User: The target is a bacterial carboxymuconolactone decarboxylase: MFDRFEKGLEQRKATLGADYVEANLAKADDFNRPFQEAMTEWCWGFGWGDEAIDAPTRSLMNLAMIGALGKMHEWELHCKGALRNGVTKEQIRAACHIVAIYAGVPAGVDCFRSARKVLEEAGEL
The starting binder is an antibody Fv: VH: EVQLVESGGGLVQPGGSLRLSCAASGFKLKFYIISWVRQAPGKGLEWVASIYPPKKKIDYADSVKGRFTISADTSKNTAYLQMNSLRAEDTAVYYCARSEQFFNKIDLWGQGTLVTVSS VL: DIQMTQSPSSLSASVGDRVTITCRASQDIERKLAWYQQKPGKAPKLLIYSASFLQSGVPSRFSGSGSGTDFTLTISSLQPEDFATYYCQQTRIDPFTFGQGTKVEIK

Structure prediction before any mutation:
Amino acid sequence: MFDRFEKGLEQRKATLGADYVEANLAKADDFNRPFQEAMTEWCWGFGWGDEAIDAPTRSLMNLAMIGALGKMHEWELHCKGALRNGVTKEQIRAACHIVAIYAGVPAGVDCFRSARKVLEEAGEL
Amino acid sequence: EVQLVESGGGLVQPGGSLRLSCAASGFKLKFYIISWVRQAPGKGLEWVASIYPPKKKIDYADSVKGRFTISADTSKNTAYLQMNSLRAEDTAVYYCARSEQFFNKIDLWGQGTLVTVSS
Amino acid sequence: DIQMTQSPSSLSASVGDRVTITCRASQDIERKLAWYQQKPGKAPKLLIYSASFLQSGVPSRFSGSGSGTDFTLTISSLQPEDFATYYCQQTRIDPFTFGQGTKVEIK
């Protein structure tokens, strides 16, 4: 799909924040630019562009998977993205519970800690 | 450099019209809420109108509803405020402002453009 | 619309003083409140968002607190450059209305 990159870039900015994404792309160099471009096209264009699952639901799925993997820097970015996509704090709490149940209580505790940080900054707690 | 630049202010008679422009540079305005906030001489800040282009969401203050129209041309990275049926109480400095939807904080202001409604 | 009421409308203080400005919302706005500083002839500048979070580049002598309907901006040790008018803005429900402002002057 020859326009998948542009669709991916728009979705990435809409989810993670335009300022954040533009800063990351501005820092890209010869070493990591191919990865940045491939991720934008495949993750954000192909994956997030698939309308079978809407953006709020995809955000919740990502929070569960990233939380289970323990990737907490990415988790905080996607927690903010979930709020941008209309996910509520109650739904974020439910996602943290799912991580605790299926990936273990320590992973769930990490998710709750990161969720509190993000929600407090957003004025939701 | 990230900035907003207003233009189109000036002197106009009551009942007249003006169109204000807000040119964005260094970022794409289509990802942000763009607002007009005005300040009458010696007075406080008054929100006037806002537009969020992705959802085509437009809101107006009651004091300007029916007279003012906010719009955006994302291809030109510019927002507009069409002001019709101007009154003396519309005299103010008009600021263009940017907010990110998640935080709803205004993190970028233009320098303002003066609109004077006087005979 | 949510009405935002600031007090006092003006105050005079000396350099080094602790200054407190309050803002009351006509209904619950959670912690969705911002504070702005405006100097004469200039555009406003964001100080605080989400009631208590300091915007990048703002001196730590500025702080905010509160939730629900009652909010406070505090300047712990007033500096000469803090002469300005301060505005609160609720950011929960469109339209995001401003308080009427508080002017801070040096004695």
């Amino acid at each position: 799909m020859f326009d998948r990159f542009e669709k991916g870039l728009e979705q990435r900015k809409a989810t993670l924040g335009a300022d954040y994404v533009e800063a990351n792309l501005a820092k890209a160099d010869d070493f990591n630019r191919p990865f940045q471009e491939a991720m934008t096209e495949w993750c954000w264009g192909f994956g997030w562009g698939d309308e079978a699952i809407d953006a709020p639901t995809r955000s919740l799925m990502n929070l569960a998977m990233i939380g289970a993997l323990g990737k907490m820097h990415e988790w905080e970015l996607h927690c903010k993205g979930a709020l941008r996509n209309g996910v509520t704090k109650e739904q974020i709490r439910a996602a943290c519970h799912i991580v605790a149940i299926y990936a273990g209580v320590p992973a769930g505790v990490d998710c709750f800690r990161s969720a509190r940080k993000v929600l407090e900054e957003a004025g939701e707690l | 450099e990230v900035q907003l630049v207003e233009s189109g202010g000036g002197l106009v008679q009551p009942g007249g019209s003006l169109r204000l422009s807000c040119a964005a540079s260094g970022f794409k305005l289509k990802f942000y809420i763009i607002s007009w906030v005005r300040q009458a001489p010696g007075k406080g800040l008054e929100w006037v109108a806002s537009i969020y282009p992705p959802k085509k969401k437009i809101d107006y203050a009651d004091s300007v509803k029916g007279r003012f129209t906010i719009s955006a041309d994302t291809s030109k990275n510019t927002a507009y405020l069409q002001m019709n049926s101007l009154r003396a109480e519309d005299t103010a400095v008009y600021y263009c402002a940017r907010s990110e939807q998640f935080f709803n904080k205004i993190d970028l202001w233009g320098q303002g453009t003066l609109v004077t409604v006087s005979s | 619309d949510i009405q935002m009421t600031q007090s006092p409308s003006s105050l005079s203080a000396s350099v080094g003083d602790r200054v407190t400005i309050t803002c009351r919302a006509s209904q619950d706005i959670e912690r969705k409140l911002a504070w702005y500083q405006q100097k004469p002839g200039k555009a406003p500048k964001l100080l605080i968002y989400s009631a208590s979070f300091l915007q990048s580049g703002v001196p730590s002598r500025f702080s905010g607190s509160g939730s629900g309907t009652d909010f406070t901006l505090t300047i712990s040790s007033l500096q000469p450059e803090d002469f300005a008018t301060y505005y609160c803005q609720q950011t929960r429900i469109d339209p995001f209305t401003f308080g009427q402002g508080t002017k801070v002057e040096i004695k």
Where do they meet?

Model: The mostly helical site spans target residues E10 to E22, K80 to K89, and E120 to L125, where the chain ends in a loop. All structures and binding outcomes here are computed predictions, not measurements. Numbering runs sequentially along each chain. Binder residues are marked VH or VL, and unmarked residues are the target's. Each variant is made from the template, the best design so far.

User: VH E100 forms a salt bridge with R84, VH F102 rests against K80, L83, R84 and A122, and VL F53 against E120 and E121. True or false: VH E100Y, VH F102I and VL F53W together weaken predicted binding.

Model: True, it becomes far weaker. The antibody has no reliable placement on the target, and no single change can be blamed.

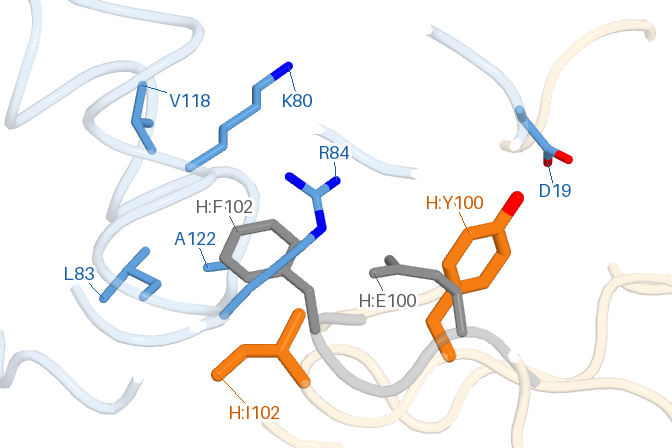
VH F102I and E100Y near target K80, L83 and R84, with old side chains gray, new ones orange and target residues blue. The close-ups each come from a single predicted structure, whose polar contacts are dashed; only those that persist from model to model count as bonds in the text.

User: Would VH E100L alone, replacing the partner of R84, bind less well than the template?

Model: Yes, far less well in the prediction, with no dependable pose. Leucine cannot form the salt bridge, which probably anchors CDR-H3.

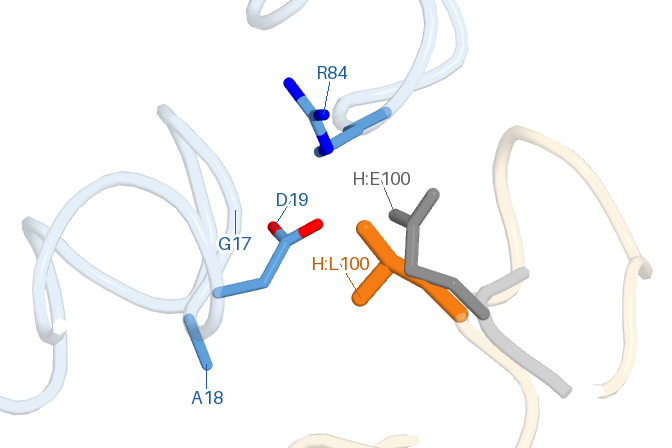
VH E100L near target D19 and R84.

User: VL S50, in CDR-L2, hydrogen-bonds to the backbone of E121 and G123. Does VL S50R hurt binding?

Model: Yes, it badly hurts predicted binding, and the pose becomes uncertain. Serine sits close to the target's main chain, where a long arginine probably cannot fit.

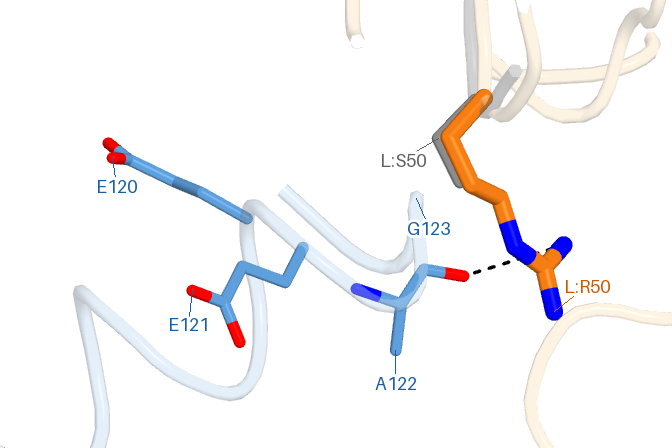
VL S50R near target E121 and G123.

User: VH E100 pairs with R84, VL E30 lies near the like-charged E124, and VL F53 touches E120 and E121. Does combining VH E100Q, VL E30T and VL F53R reduce affinity?

Model: Yes, expected affinity falls sharply, and no trustworthy pose emerges. Losing the charge opposite R84 could explain it, though either VL change may contribute.

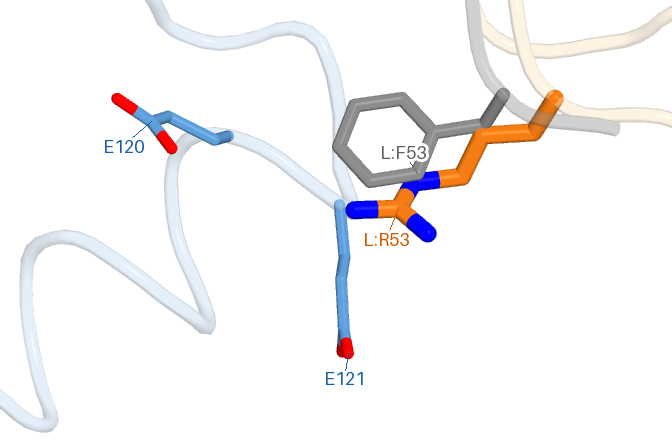
VL F53R near target E120 and E121.

User: VH F102 contacts K80, L83, R84 and A122. True or false: VH F102I alone makes a weaker binder.

Model: False, it is predicted to be stronger and becomes the template. Isoleucine keeps K80, L83 and R84 but gives up A122. VH Q101 gains a hydrogen bond to the R84 backbone and VH F31 reaches A14, while VH R98 loses its salt bridge with D19. The smaller side chain may let CDR-H3 settle better, a benefit hidden in the earlier combination.

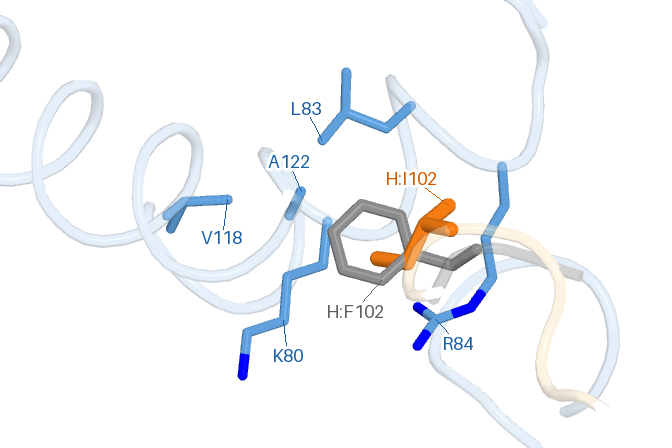
VH F102I near target K80, L83, R84 and A122.

User: VH F31 touches E10, K13, A14 and A18, VH Q101 bonds to the R84 backbone, and VH F103 lies against E121 and A122. Would a variant with VH F31I, Q101G and F103V bind less well?

Model: Yes, its modelled binding is far poorer. Isoleucine keeps only K13 and A18, glycine has no lasting contact, and valine merely grazes E121 and A122. VH R98 regains D19, but that apparently cannot offset shrinking all these side chains.

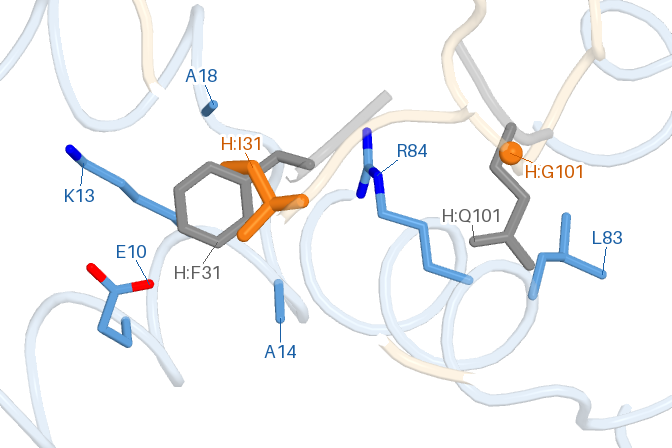
VH F31I and Q101G near target K13, A18 and R84.

User: VH P54 has no stable target contact, VL E30 sits near E124, and VL F53 rests on E120 and E121. Does combining VH P54V, VL E30L and VL F53Y hurt binding?

Model: No, it helps predicted binding, and all three enter the template. Valine brushes A14, leucine lightly touches K89, G123 and E124, and tyrosine keeps the ring's contacts. VH K55 gains a hydrogen bond to the R84 backbone, and VL R31 a main-chain bond with G123. Relieving repulsion with E124 is a plausible contributor, but no change is isolated.

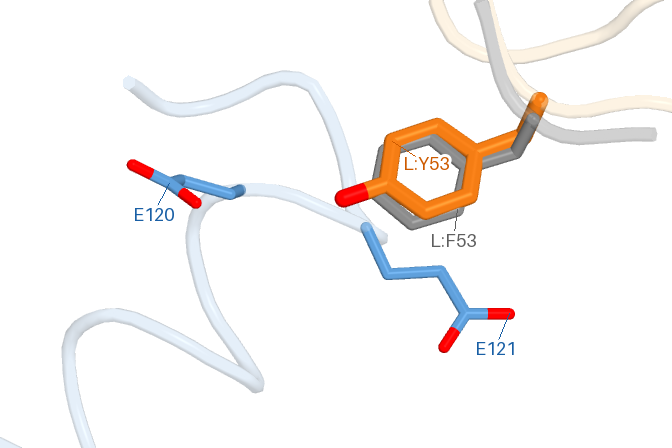
VL F53Y near target E120 and E121.

User: Does VH E100R, at the salt bridge with R84, reduce affinity?

Model: Yes, computed affinity drops greatly, leaving no convincing pose. Facing R84 with another positive charge likely turns attraction into repulsion.

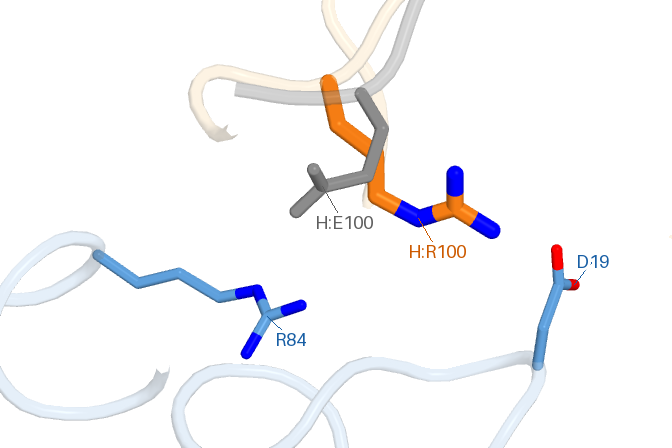
VH E100R near target D19 and R84.

User: VL S50 bonds to the backbone of E121 and G123. True or false: VL S50Y makes a weaker binder.

Model: True, it is predicted to be far weaker, with no reliable placement. Tyrosine keeps a hydroxyl yet fares like arginine, suggesting that space is the constraint.

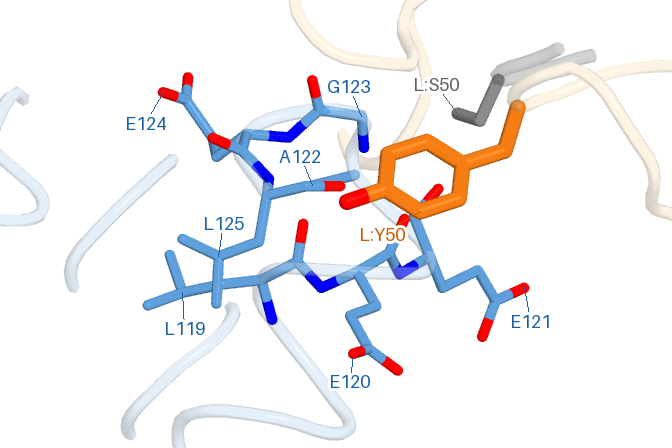
VL S50Y near target E121, A122 and G123.

User: VH K55, in CDR-H2, hydrogen-bonds to N85 and the R84 backbone. Would the VH K55R variant bind less well?

Model: No, it is expected to bind better and becomes the template. Arginine keeps those bonds and adds one to the A14 backbone, while VH K30 settles against E10. Its branched tip has several hydrogen-bond donors, which probably lets it bridge the two target helices.

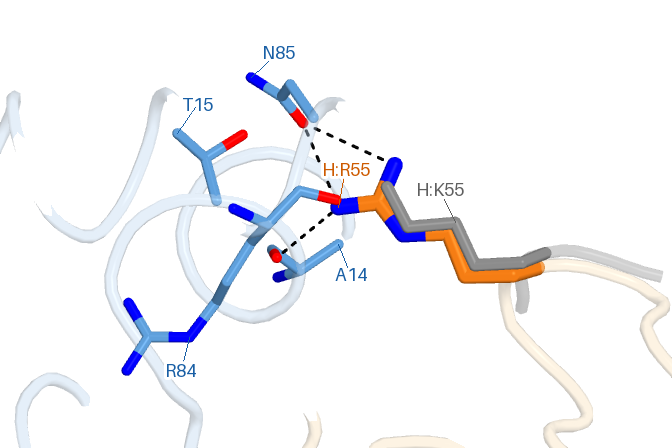
VH K55R near target A14, R84 and N85.

User: VH Y52 makes no persistent target contact. Does VH Y52D hurt binding?

Model: Yes, predicted binding suffers. Aspartate makes no steady contact either, but VH R55 trades its bonds to A14 and N85 for contacts with L83 and G86, and VH K30 loses its packing against E10. The tyrosine may support the shape of CDR-H2.

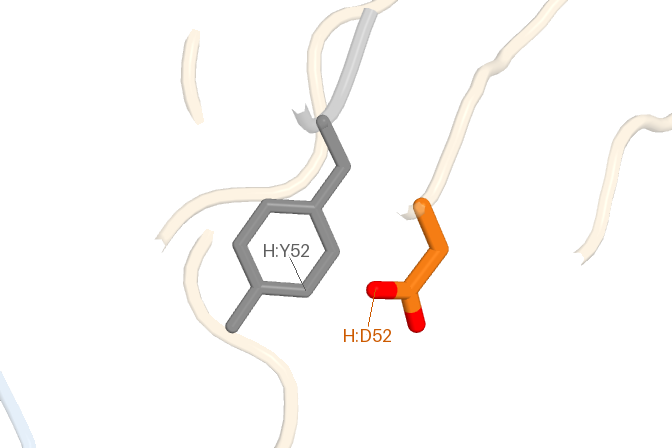
VH Y52D, with no target residue close enough to be drawn.

User: VH E100 pairs with R84, VH Q101 bonds to its backbone, and VH I102 touches K80, L83 and R84. Does combining VH E100D, Q101G and I102Y reduce affinity?

Model: Yes, it lowers modelled affinity. Aspartate keeps the salt bridge, and tyrosine adds V118 and A122, hydrogen-bonding to the V118 backbone. However, glycine hardly reaches R84, VH F103 loses A122, and VL Y49 loses its hydrogen bond to E121. The losses seem to outweigh the gains.

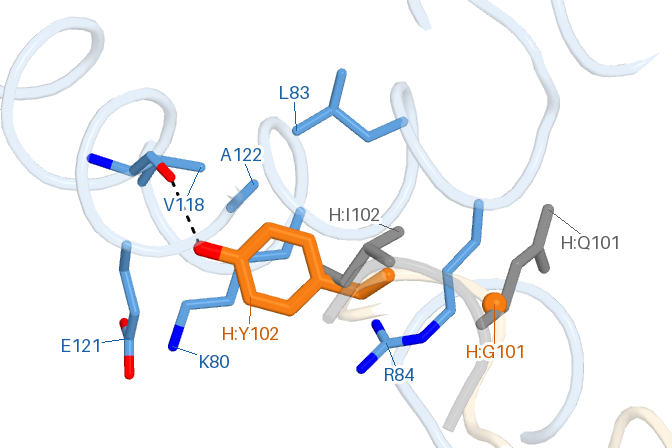
VH I102Y and Q101G near target R84, V118 and A122.

User: VH P53 has no steady contact, while VH E100 and I102 both meet R84. True or false: VH P53H, E100D and I102Y together weaken binding.

Model: True, predicted binding weakens. Histidine finds no lasting partner, aspartate holds R84, and tyrosine again reaches V118 and A122. VH F103 loses its packing with A122, and VL Y49 with E121, so the new ring may be unsettling its neighbours.

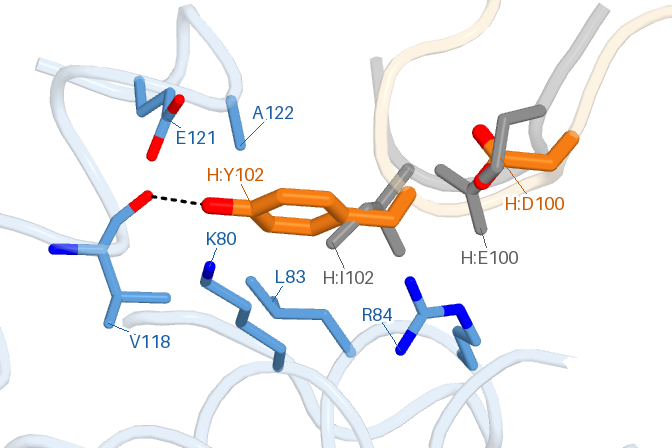
VH I102Y and E100D near target R84, V118 and A122.

User: Would VH E100D alone, shortening the acid paired with R84, bind less well?

Model: Yes, less well by prediction. Here aspartate has no stable target contact. It can reach R84 in other variants, so the shorter side chain probably makes the salt bridge less dependable.

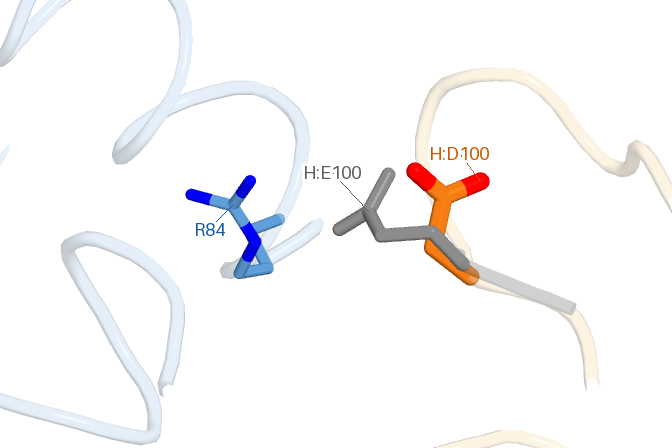
VH E100D near target R84.

User: VH E100 and I102 flank R84, and VH D107 now has no steady contact. Does combining VH E100D, I102Y and D107E hurt binding?

Model: Yes, computed binding declines. Aspartate misses R84, tyrosine touches L83, R84 and A122 but not K80, and the new glutamate approaches the like-charged D19. VH Q101 also loses its backbone bond to R84. Both a looser hold on R84 and repulsion may contribute.

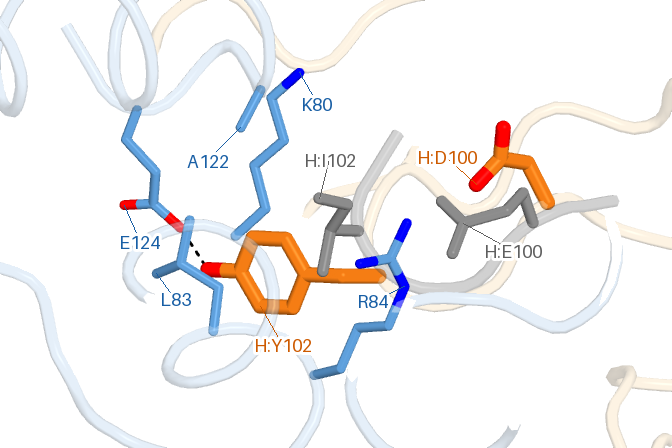
VH I102Y and E100D near target L83, R84 and A122.

User: VH F31, in CDR-H1, lies across E10, K13 and A18. Does VH F31L reduce affinity?

Model: Yes, expected affinity falls. Like isoleucine, leucine keeps K13 and A18 but misses E10. VH K30 also loses its packing there, and VL R31 its bond to the L125 backbone. The broad ring probably covers this patch better.

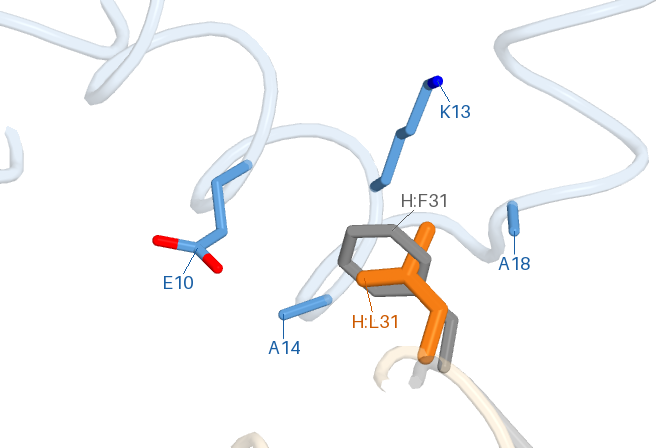
VH F31L near target E10, K13 and A18.

User: VH R55 bonds to A14, R84 and N85, VH I102 touches K80, L83 and R84, and VL Y53 rests on E120 and E121. True or false: VH R55Y, VH I102Y and VL Y53F together weaken binding.

Model: True, it becomes far weaker in the prediction. VH Y55 loses A14, VH Y102 touches only L83, and VH Q101 lets go of R84. VL F53 keeps its contacts, so the VH changes are the likelier cause.

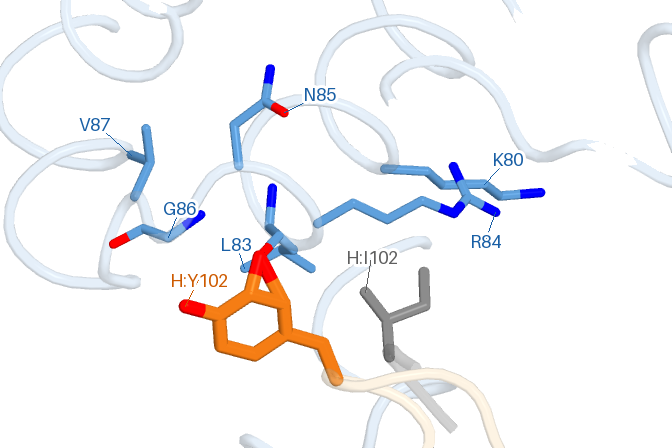
VH I102Y near target K80, L83 and R84.

User: Which design is best overall?

Model: The one carrying VH P54V, K55R and F102I with VL E30L and F53Y. It is predicted to bind far better than the start, with a confidently modelled interface.

Its sequence is: VH: EVQLVESGGGLVQPGGSLRLSCAASGFKLKFYIISWVRQAPGKGLEWVASIYPVRKKIDYADSVKGRFTISADTSKNTAYLQMNSLRAEDTAVYYCARSEQIFNKIDLWGQGTLVTVSS VL: DIQMTQSPSSLSASVGDRVTITCRASQDILRKLAWYQQKPGKAPKLLIYSASYLQSGVPSRFSGSGSGTDFTLTISSLQPEDFATYYCQQTRIDPFTFGQGTKVEIK

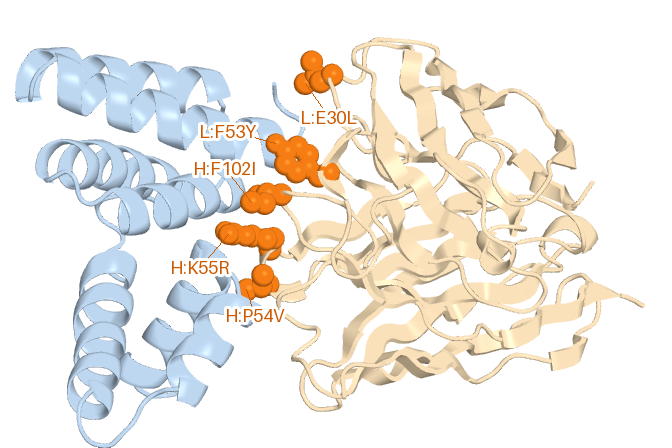
The whole final complex, with the target pale blue, the binder pale orange and side chains that differ from the start as orange spheres.

User: What does this target want from a binder?

Model: The predictions favor a hold centred on R84: glutamate at VH 100 for its charge, glutamine at VH 101 for its backbone, and a compact isoleucine at VH 102 against K80, L83 and R84. Arginine at VH 55 links that helix to A14, and phenylalanine at VH 31 covers E10, K13 and A18.

At the target's tail, they favor a small serine at VL 50. The best design also has rings at VH 103 and VL 53 against E121 and an uncharged VL 30 beside E124, though these positions, like VH 101, change only in combinations.

They disfavor removing, reversing or shortening the acid at VH 100, bulk at VL 50, and replacing the ring at VH 31 with an aliphatic side chain. They also disfavor aspartate in place of VH Y52, even though that residue has no steady target contact.